# Minibinder design against a Stage 0 sporulation protein A homolog

The target is the Stage 0 sporulation protein A homolog from Heliobacterium.

Target sequence: MGTSSDKKSENGKTIIQTDNSSVTVLLVEDNLMNQKLMKILLNKLGYKVDCVNNGLESLTAVTEHQYSLILMDIQMPIMDGLEATRNIRKNEHQYVKNTPIIAVSANRMDEYRDRCFAAGMNDYISKPIEIDELKTKLNYFLSKNCA

Starting binder sequence: GEEERARAFYALSDDEKLAVLERLANSDDPRAQAALRYIGENLTEGMIQLLFYAYARYPREEGRVIERELP

Predicted starting complex, target first:
């Protein structure tokens, strides 16, 4: 299943390949319609997507699969995105502990953004989702992981 | 059938599209799930962007579906 980062060219001819099929994004979102819209978008961008409905389920998911990036909604029942992130950052495995997490939230207040970063999130995007912004942030984190 | 229903979907306003998508997403009916897949495969990024905007205009109450705008 997952593809190791190597084998980019063979005979001096540059082959630019985007193998998004080896990239799986974890989407943590409690609203089914938002899940479906985001999954449709991410699939069109070439990513595999696993969806879970709350922060608690995200903790189980990261023990069962290695994700390249997590899109974490903040306001969710059972376990919110801040608590979920704190728990992910305490994981004993370095690849789980260091997984990029982009917060997704309707709240734009500076104090709330500071709380997201203090919990260990790597970036923040406001609702309504701007697709070009999301693509830029995904590319930033996923290309750094590949490089 | 599903194709005719999807064509009628694309003629709807963004608010109407959002209401239909939410109803389809919440249904256990296999026909609703098939319609949702067909619609999703034919949505453009621009249409998805407009749906994100429309969704932001309709506040939700703790997981409840907003139904007063549906026929």
């Amino acid at each position: 299943m997952g593809t190791s980062s190597d084998k980019k060219s063979e005979n001096g001819k540059t082959i630019i390949q985007t193998d998004n099929s080896s990239v799986t994004v974890l989407l943590v979102e409690d609203n089914l319609m938002n899940q479906k819209l985001m999954k449709i978008l991410l699939n069109k961008l070439g990513y595999k997507v696993d969806c879970v409905n709350n922060g608690l389920e995200s903790l189980t998911a990261v023990t069962e699969h290695q994700y390249s990036l997590i899109l974490m909604d903040i306001q969710m029942p059972i376990m919110d995105g801040l608590e979920a992130t704190r728990n992910i950052r305490k994981n004993e495995h370095q690849y789980v502990k260091n997984t990029p997490i982009i917060a997704v939230s309707a709240n734009r207040m500076d104090e709330y953004r500071d709380r997201c970063f203090a919990a260990g999130m790597n970036d923040y995007i406001s609702k309504p989702i701007e697709i070009d912004e999301l693509k830029t942030k995904l590319n930033y984190f996923l290309s750094k992981n590949c490089a | 059938g599903e194709e005719e229903r999807a064509r009628a979907f694309y003629a709807l306003s963004d608010d109407e599209k959002l209401a239909v998508l939410e109803r389809l997403a919440n249904s256990d009916d296999p026909r609703a799930q098939a319609a949702l897949r067909y619609i999703g495969e034919n949505l453009t990024e621009g249409m998805i962007q407009l749906l994100f905007y429309a969704y932001a205009r309709y506040p939700r109450e703790e997981g409840r579906v907003i139904e007063r705008e549906l026929p």

All structures and binding outcomes here are predictions from modeled complexes, not measurements.

## Trial 1: L43→V and Y55→F

There is reason to expect that L43→V with Y55→F makes binding much weaker. Binder Y55, on helix 4, hydrogen-bonds to target N31 and rests against M33 and N34, while loop residue L43 makes a backbone hydrogen bond to target K44. Phenylalanine lacks tyrosine's hydroxyl, and valine may restrict the loop. The variant has no reliable pose to test either idea, and the starting design remains the running best.

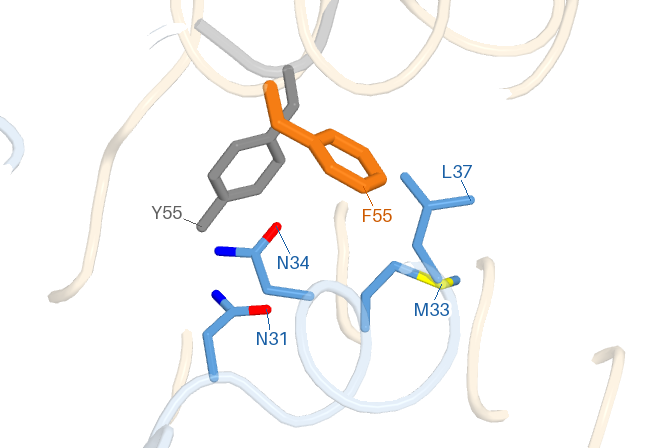
Binder Y55→F near target N31, M33, N34 and L37, with the old side chain gray, the new one orange and target residues blue. Dashes in these pictures mark polar contacts in a single prediction; a bond that most other predictions lack is treated as absent in the text.

## Trial 2: L43→F and Q49→P

Predicted affinity following L43→F and Q49→P falls far below the running best. Binder Q49, on helix 4, hydrogen-bonds to the backbone of target I129 and I131. Proline cannot reproduce those bonds and tends to disrupt helices, while phenylalanine adds bulk to the loop by target K44. Either may matter, as no dependable pose emerges. Both are dropped.

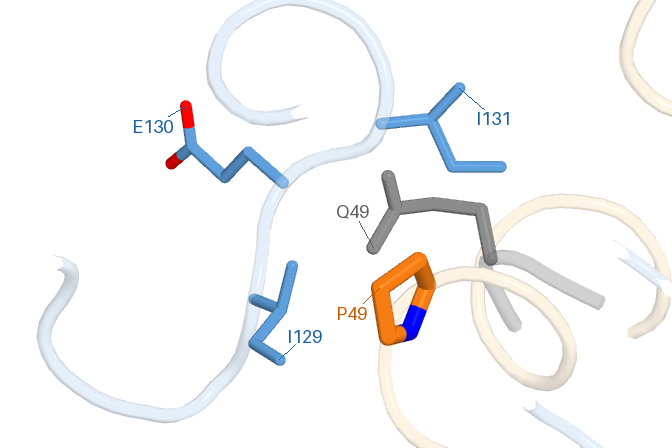
Binder Q49→P beside target I129, E130 and I131.

## Trial 3: L21→M and E45→L

The predicted binding verdict for L21→M with E45→L is an improvement. On binder helix 2, M21 touches target M33 just as leucine does. On helix 4, L45 gives up glutamate's salt bridge with target K135 and lies against K44, while binder F52 loses contact with target I131. Leucine against the hydrocarbon stem of a lysine may be worth more than an exposed charge pair, though methionine could also contribute. Both replacements enter the running best.

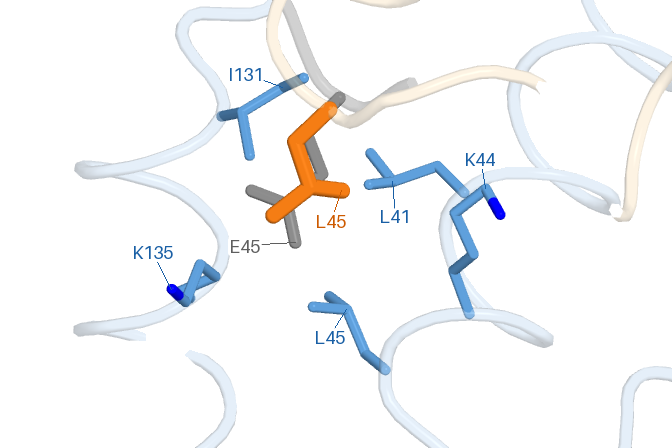
Binder E45→L with target L41, K44, L45, I131 and K135.

## Trial 4: L18→P and F52→V

After L18→P and F52→V, modeled binding deteriorates sharply. Binder F52 reaches from helix 4 into a hydrophobic patch of target L37, M38, L41 and I129, which valine is probably too short to fill. L18 only grazes target M33 and L37, but proline could distort helix 2. The variant cannot be placed with confidence, and neither replacement is kept.

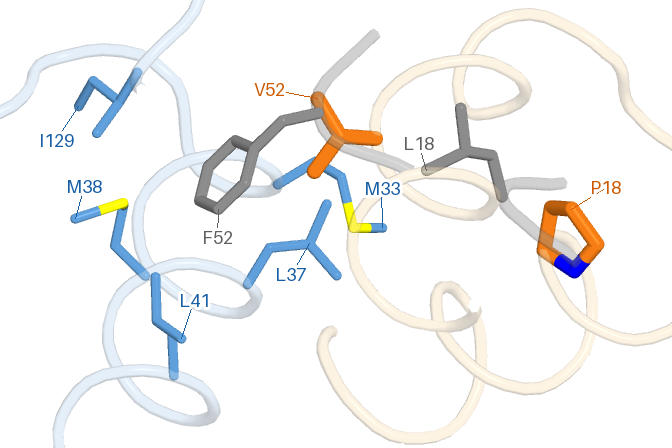
Binder F52→V and L18→P with target M33, L37, M38, L41 and I129.

## Trial 5: L43→D, I48→V and R60→L

There is reason to expect far weaker binding from L43→D, I48→V and R60→L. Binder I48, on helix 4, nestles among target I40, L41, K44 and I131. Valine offers less surface there, and aspartate puts a charge in the loop beside that patch. R60, on helix 5, has no lasting target contact to lose. Without a trustworthy pose the cause stays uncertain, and the running best stands.

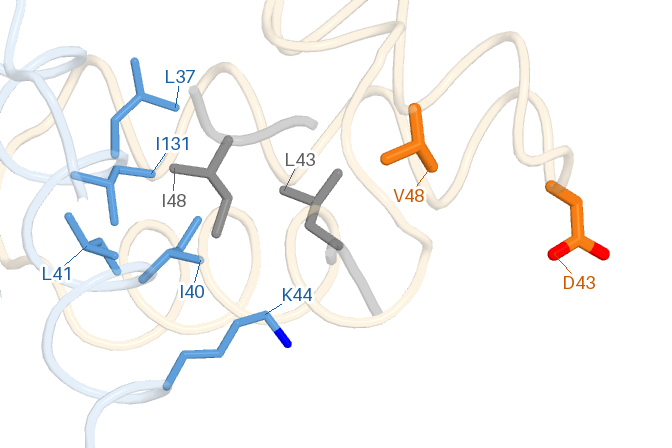
Binder I48→V and L43→D, overlaid on the earlier design's pose, with target L37, I40, L41, K44 and I131.

## Trial 6: A6→L and Y53→R

With A6→L and Y53→R, predicted affinity rises above the running best. Binder Y53, on helix 4, contacts target P128 and hydrogen-bonds to E130; arginine instead forms a salt bridge with E130. Binder L43 also gains contact with target I40, and Q49 with E130. The charge pairing is a plausible explanation, although position 6, away from the target on helix 1, could help through the fold. Both are carried forward.

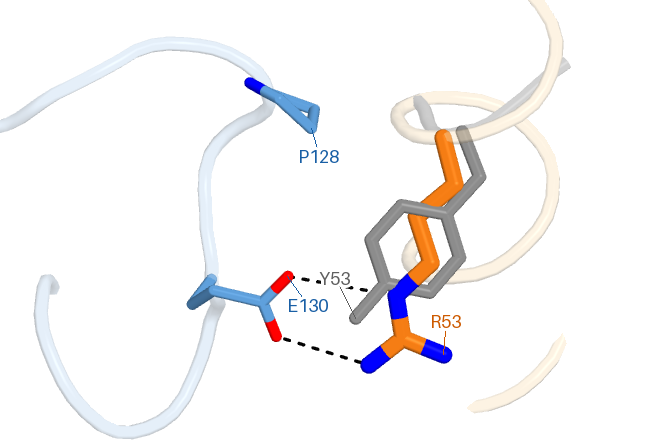
Binder Y53→R beside target P128 and E130.

## Trial 7: G40→R, I48→L and R64→Q

The computed verdict on G40→R, I48→L and R64→Q is much worse binding. Binder G40, on helix 3, makes a backbone hydrogen bond to target K44; arginine loses it and brings a positive charge near target K36. L48 keeps target I40, L41 and K44 but misses I131, and Q64 loses a faint touch on target N31.

The pose shifts, separating binder M21 and A25 from the target and breaking E41's backbone bond to target K44, although F52 regains I131. Charge repulsion and the altered shape at position 48 may both contribute. All are discarded.

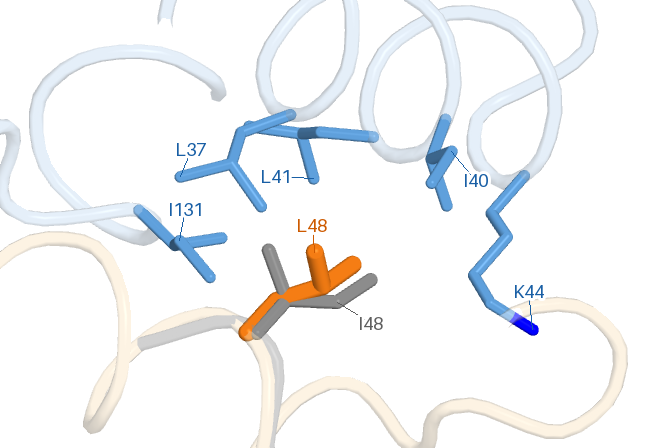
Binder I48→L among target L37, I40, L41, K44 and I131.

## Trial 8: K17→R and E67→Q

Predicted binding remains comparable after K17→R and E67→Q. Neither position, on binder helices 2 and 5, contacts the target consistently before or after, which may explain the tolerance. Elsewhere, binder M21 gains target L37, while G40 loses its bond to target K44 and L43 leaves target I40. The running best is unchanged.

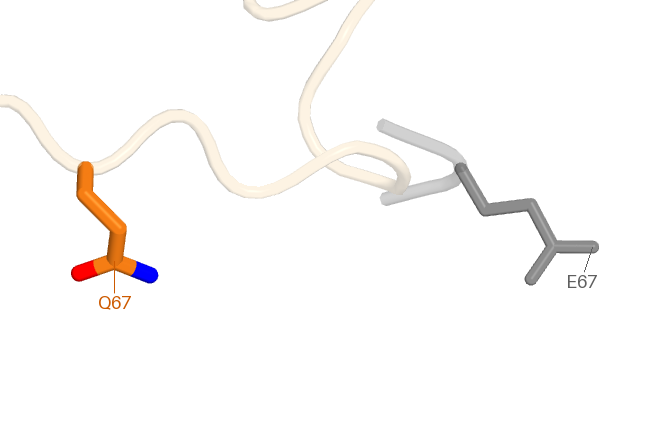
Binder E67→Q, with the old binder overlaid on the new pose and no target residue close enough to draw.

## Trial 9: G40→P and L43→F

There is reason to expect that G40→P with L43→F greatly weakens binding. Binder P40 loses the backbone bond to target K44 and only brushes I40. F43 keeps its own bond to K44 but no longer lies against I40.

The binder moves, bringing its R37 and I39 onto the target helix carrying M33, K36 and L37. Binder M21 and A25 lose their contacts, and Y55 loses its hydrogen bond to target N31. Proline may distort helix 3, though the larger loop residue could also drive the shift. Neither is retained.

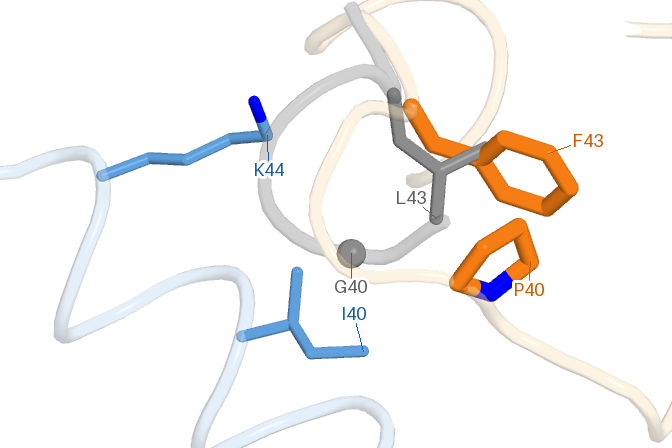
Binder L43→F and G40→P near target I40 and K44.

## Trial 10: E22→D and Q49→M

Relative to the running best, expected affinity drops steeply following E22→D and Q49→M. Binder E22, on helix 2, makes only glancing contact with target M33. Methionine is close to glutamine in size but lacks the amide that bonds to the backbone of target I129 and I131. That makes position 49 the likelier cause, though no convincing pose is available to check. Both are dropped.

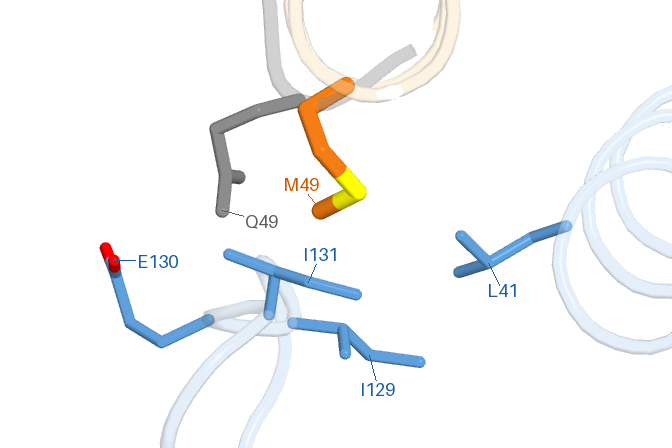
Binder Q49→M with target L41, I129, E130 and I131.

## Trial 11: Q49→H and G63→S

For Q49→H with G63→S, the predicted verdict is greatly worsened binding. Histidine can hydrogen-bond, but its ring may not meet the backbone of target I129 and I131 as glutamine does. Binder G63, on helix 5, has no persistent target contact, so serine would presumably act through the fold. The pose is unresolved, and the running best stays.

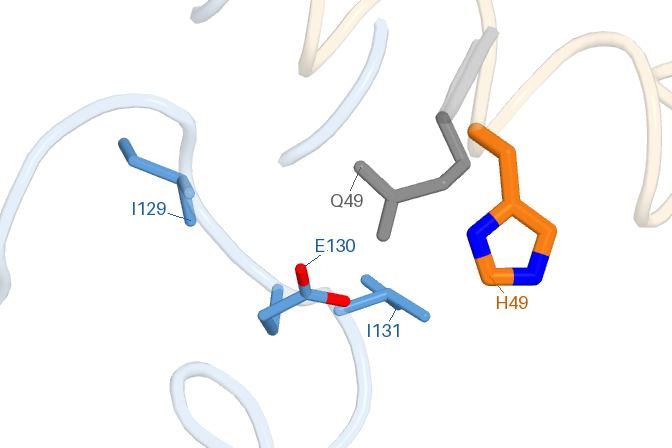
Binder Q49→H beside target I129, E130 and I131.

## Trial 12: L18→F and R60→N

Modeled binding deteriorates markedly after L18→F and R60→N. Binder F18 makes fuller contact with target M33 than leucine does, while N60 loses arginine's slight touch on target N31. Binder A25 gains target M33 and F52 gains I131, but binder L45 leaves target K44 and Y55 leaves M33. The new ring may compete with Y55, yet these exchanges do not clearly explain so large a loss. Neither replacement is kept.

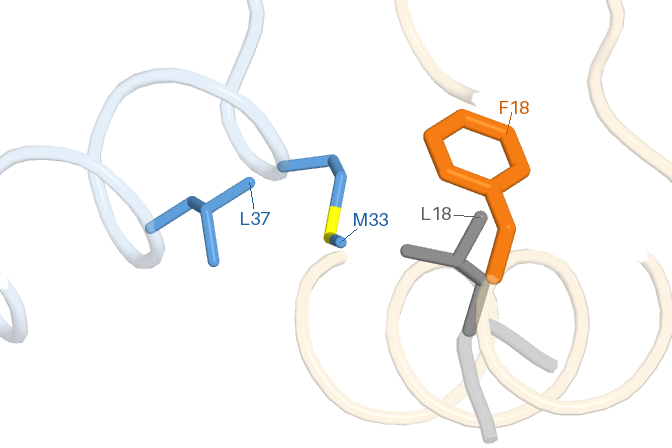
Binder L18→F near target M33 and L37.

## Trial 13: L43→I, I48→Q and Y55→L

There is reason to expect much weaker binding with L43→I, I48→Q and Y55→L. In a shifted pose, binder I43 keeps the bond to target K44 but loses I40. Q48 finds a hydrogen bond to the backbone of target L37 but loses I131, and L55 keeps target M33 and N34 while losing N31. The new bond probably does not repay placing a polar group in a hydrophobic patch and removing tyrosine's hydroxyl. The running best stands.

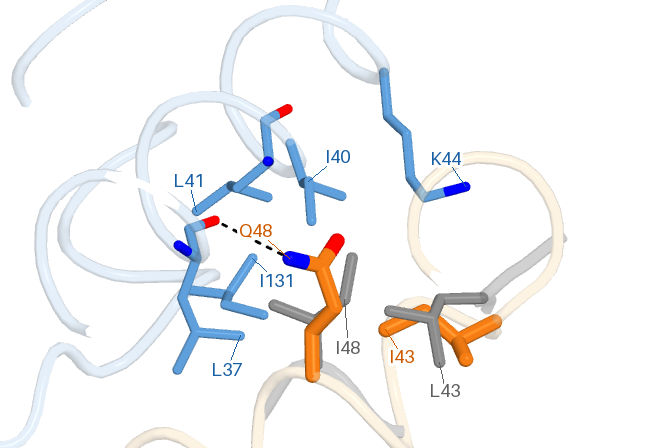
Binder I48→Q and L43→I with target L37, I40, L41, K44 and I131.

## Trial 14: D14→N, M21→V and E69→M

Predicted affinity following D14→N, M21→V and E69→M increases over the running best. None of the new side chains steadily contacts the target, and position 21 gives up target M33. The pose shifts so that binder I66, on helix 5, settles against target M33, K36 and L37. Binder A25 leaves target K36, and G40 and E41 lose their backbone bonds to target K44.

The benefit appears indirect: the smaller valine or the removal of negative charges may help helix 5 approach the target. No single replacement can be credited, and all are carried forward.

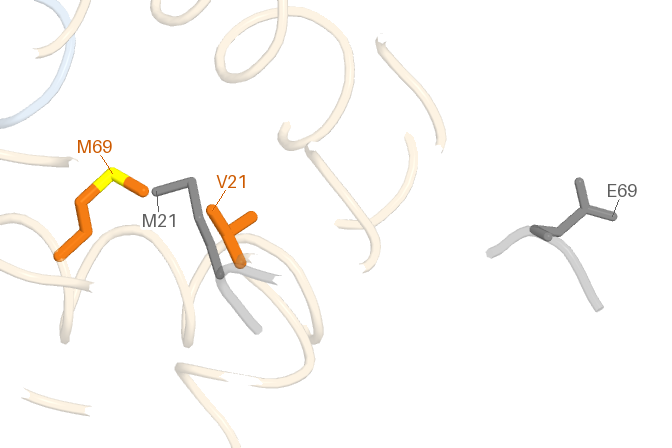
Binder M21→V and E69→M, with the old binder overlaid on the new pose and no target residue close enough to draw.

## Trial 15: L45→V and I66→W

The modeled verdict for L45→V with I66→W is far poorer binding. Binder V45 contacts target I131 instead of K44, and W66 keeps target M33 and L37 but loses K36. Binder I48 also leaves target I40, although F52 gains I131 and L70 gains L37. Losing contact with the lysine stems may matter, as may tryptophan's bulk. Both are discarded.

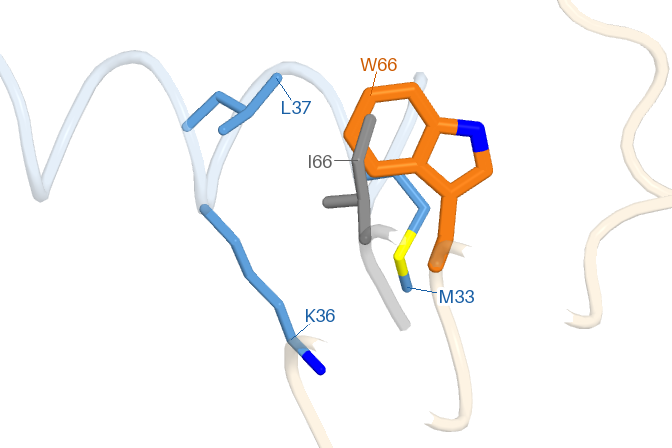
Binder I66→W against target M33, K36 and L37.

## Trial 16: Q49→W and R53→N

After Q49→W and R53→N, computed binding deteriorates severely. Binder W49 covers target I129, E130 and I131 without glutamine's hydrogen bonds to their backbone. N53 touches target P128 but cannot form the salt bridge with E130. Helix 4 also loses contacts from I48 to target I131, F52 to L41 and Y55 to N34. Added surface seems a poor substitute for well-placed polar bonds, and neither replacement is kept.

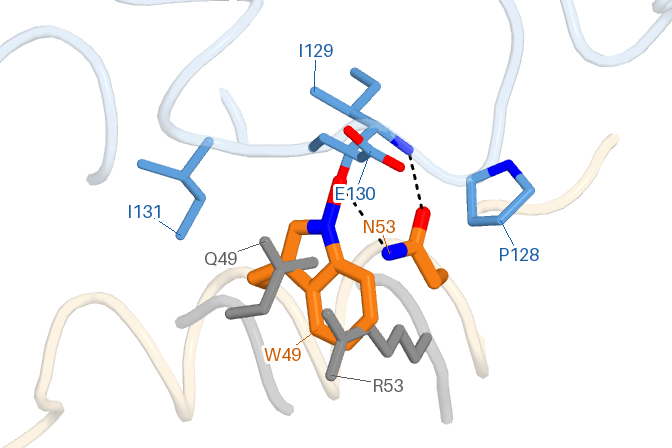
Binder Q49→W and R53→N with target P128, I129, E130 and I131.

## Trial 17: Q49→N and F52→E

There is reason to expect that Q49→N with F52→E makes binding far weaker. Asparagine preserves the amide but may be too short to reach the backbone of target I129 and I131. Glutamate would put a charge into the hydrophobic patch of target L37, M38, L41 and I129. No credible pose emerges to separate these effects, and both are dropped.

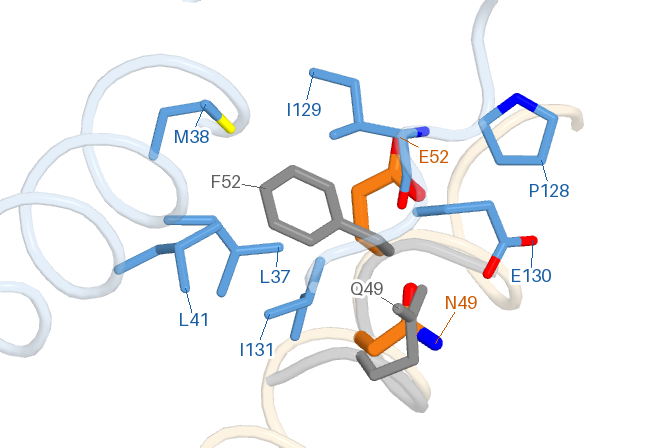
Binder F52→E and Q49→N with target L37, M38, L41 and P128 through I131.

## Trial 18: L45→W, I48→T and P71→N

Against the running best, predicted affinity decreases greatly following L45→W, I48→T and P71→N. Binder W45 spreads over target L41, K44, L45 and I131, but T48 keeps only I131, losing I40, L41 and K44. At the binder's C-terminus, N71 loses proline's light touch on target K36, while I66 leaves that lysine and L70 loses its backbone bond to it. The larger ring apparently cannot offset these losses. None is retained.

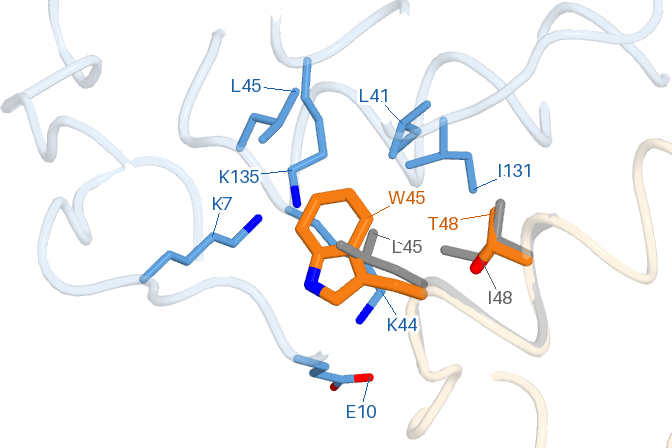
Binder L45→W and I48→T, with the old binder overlaid on the new pose, and target K7, E10, L41, K44, L45, I131 and K135.

## The final design

The best design overall comes from trial 14 and carries A6→L, D14→N, L21→V (by way of methionine), E45→L, Y53→R and E69→M. Its interface is modeled with confidence, and it is predicted to bind far better than the start.

Final binder sequence: GEEERLRAFYALSNDEKLAVVERLANSDDPRAQAALRYIGENLTLGMIQLLFRAYARYPREEGRVIERMLP

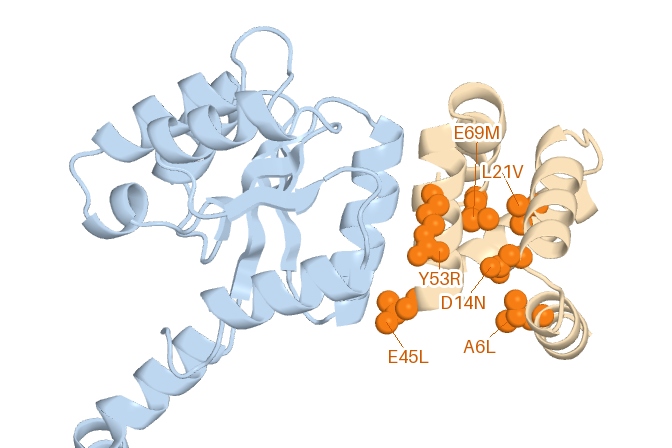
The final complex, with the target pale blue, the binder pale orange and side chains that differ from the start as orange spheres.

## What this target wants from a binder

The predictions favor a hydrophobic face on binder helix 4. I48 fits among target I40, L41, K44 and I131, and F52 covers L37, M38, L41 and I129. Around them, binder L43 rests on target I40, L45 on K44, L51 on L37 and A56 on P128.

They also favor precise polar partners around that face: binder Q49 for the backbone of target I129 and I131, R53 for E130, Y55 for N31, and the backbone of L43 for K44. At the other edge, binder I66 provides an aliphatic side chain for target M33, K36 and L37, supported by E67 against M33 and L70 against K36.

Every trial replaces several residues at once, so the cautions are inferences. The predictions argue against smaller or polar residues at binder positions 48 and 52, any departure from Q49, loss of the Y55 hydroxyl, proline within the interface helices and positive charge near target K36. Extra bulk is no dependable gain either: the variants with new aromatic rings at binder positions 18, 43, 45, 49 or 66 are all predicted to bind much more weakly.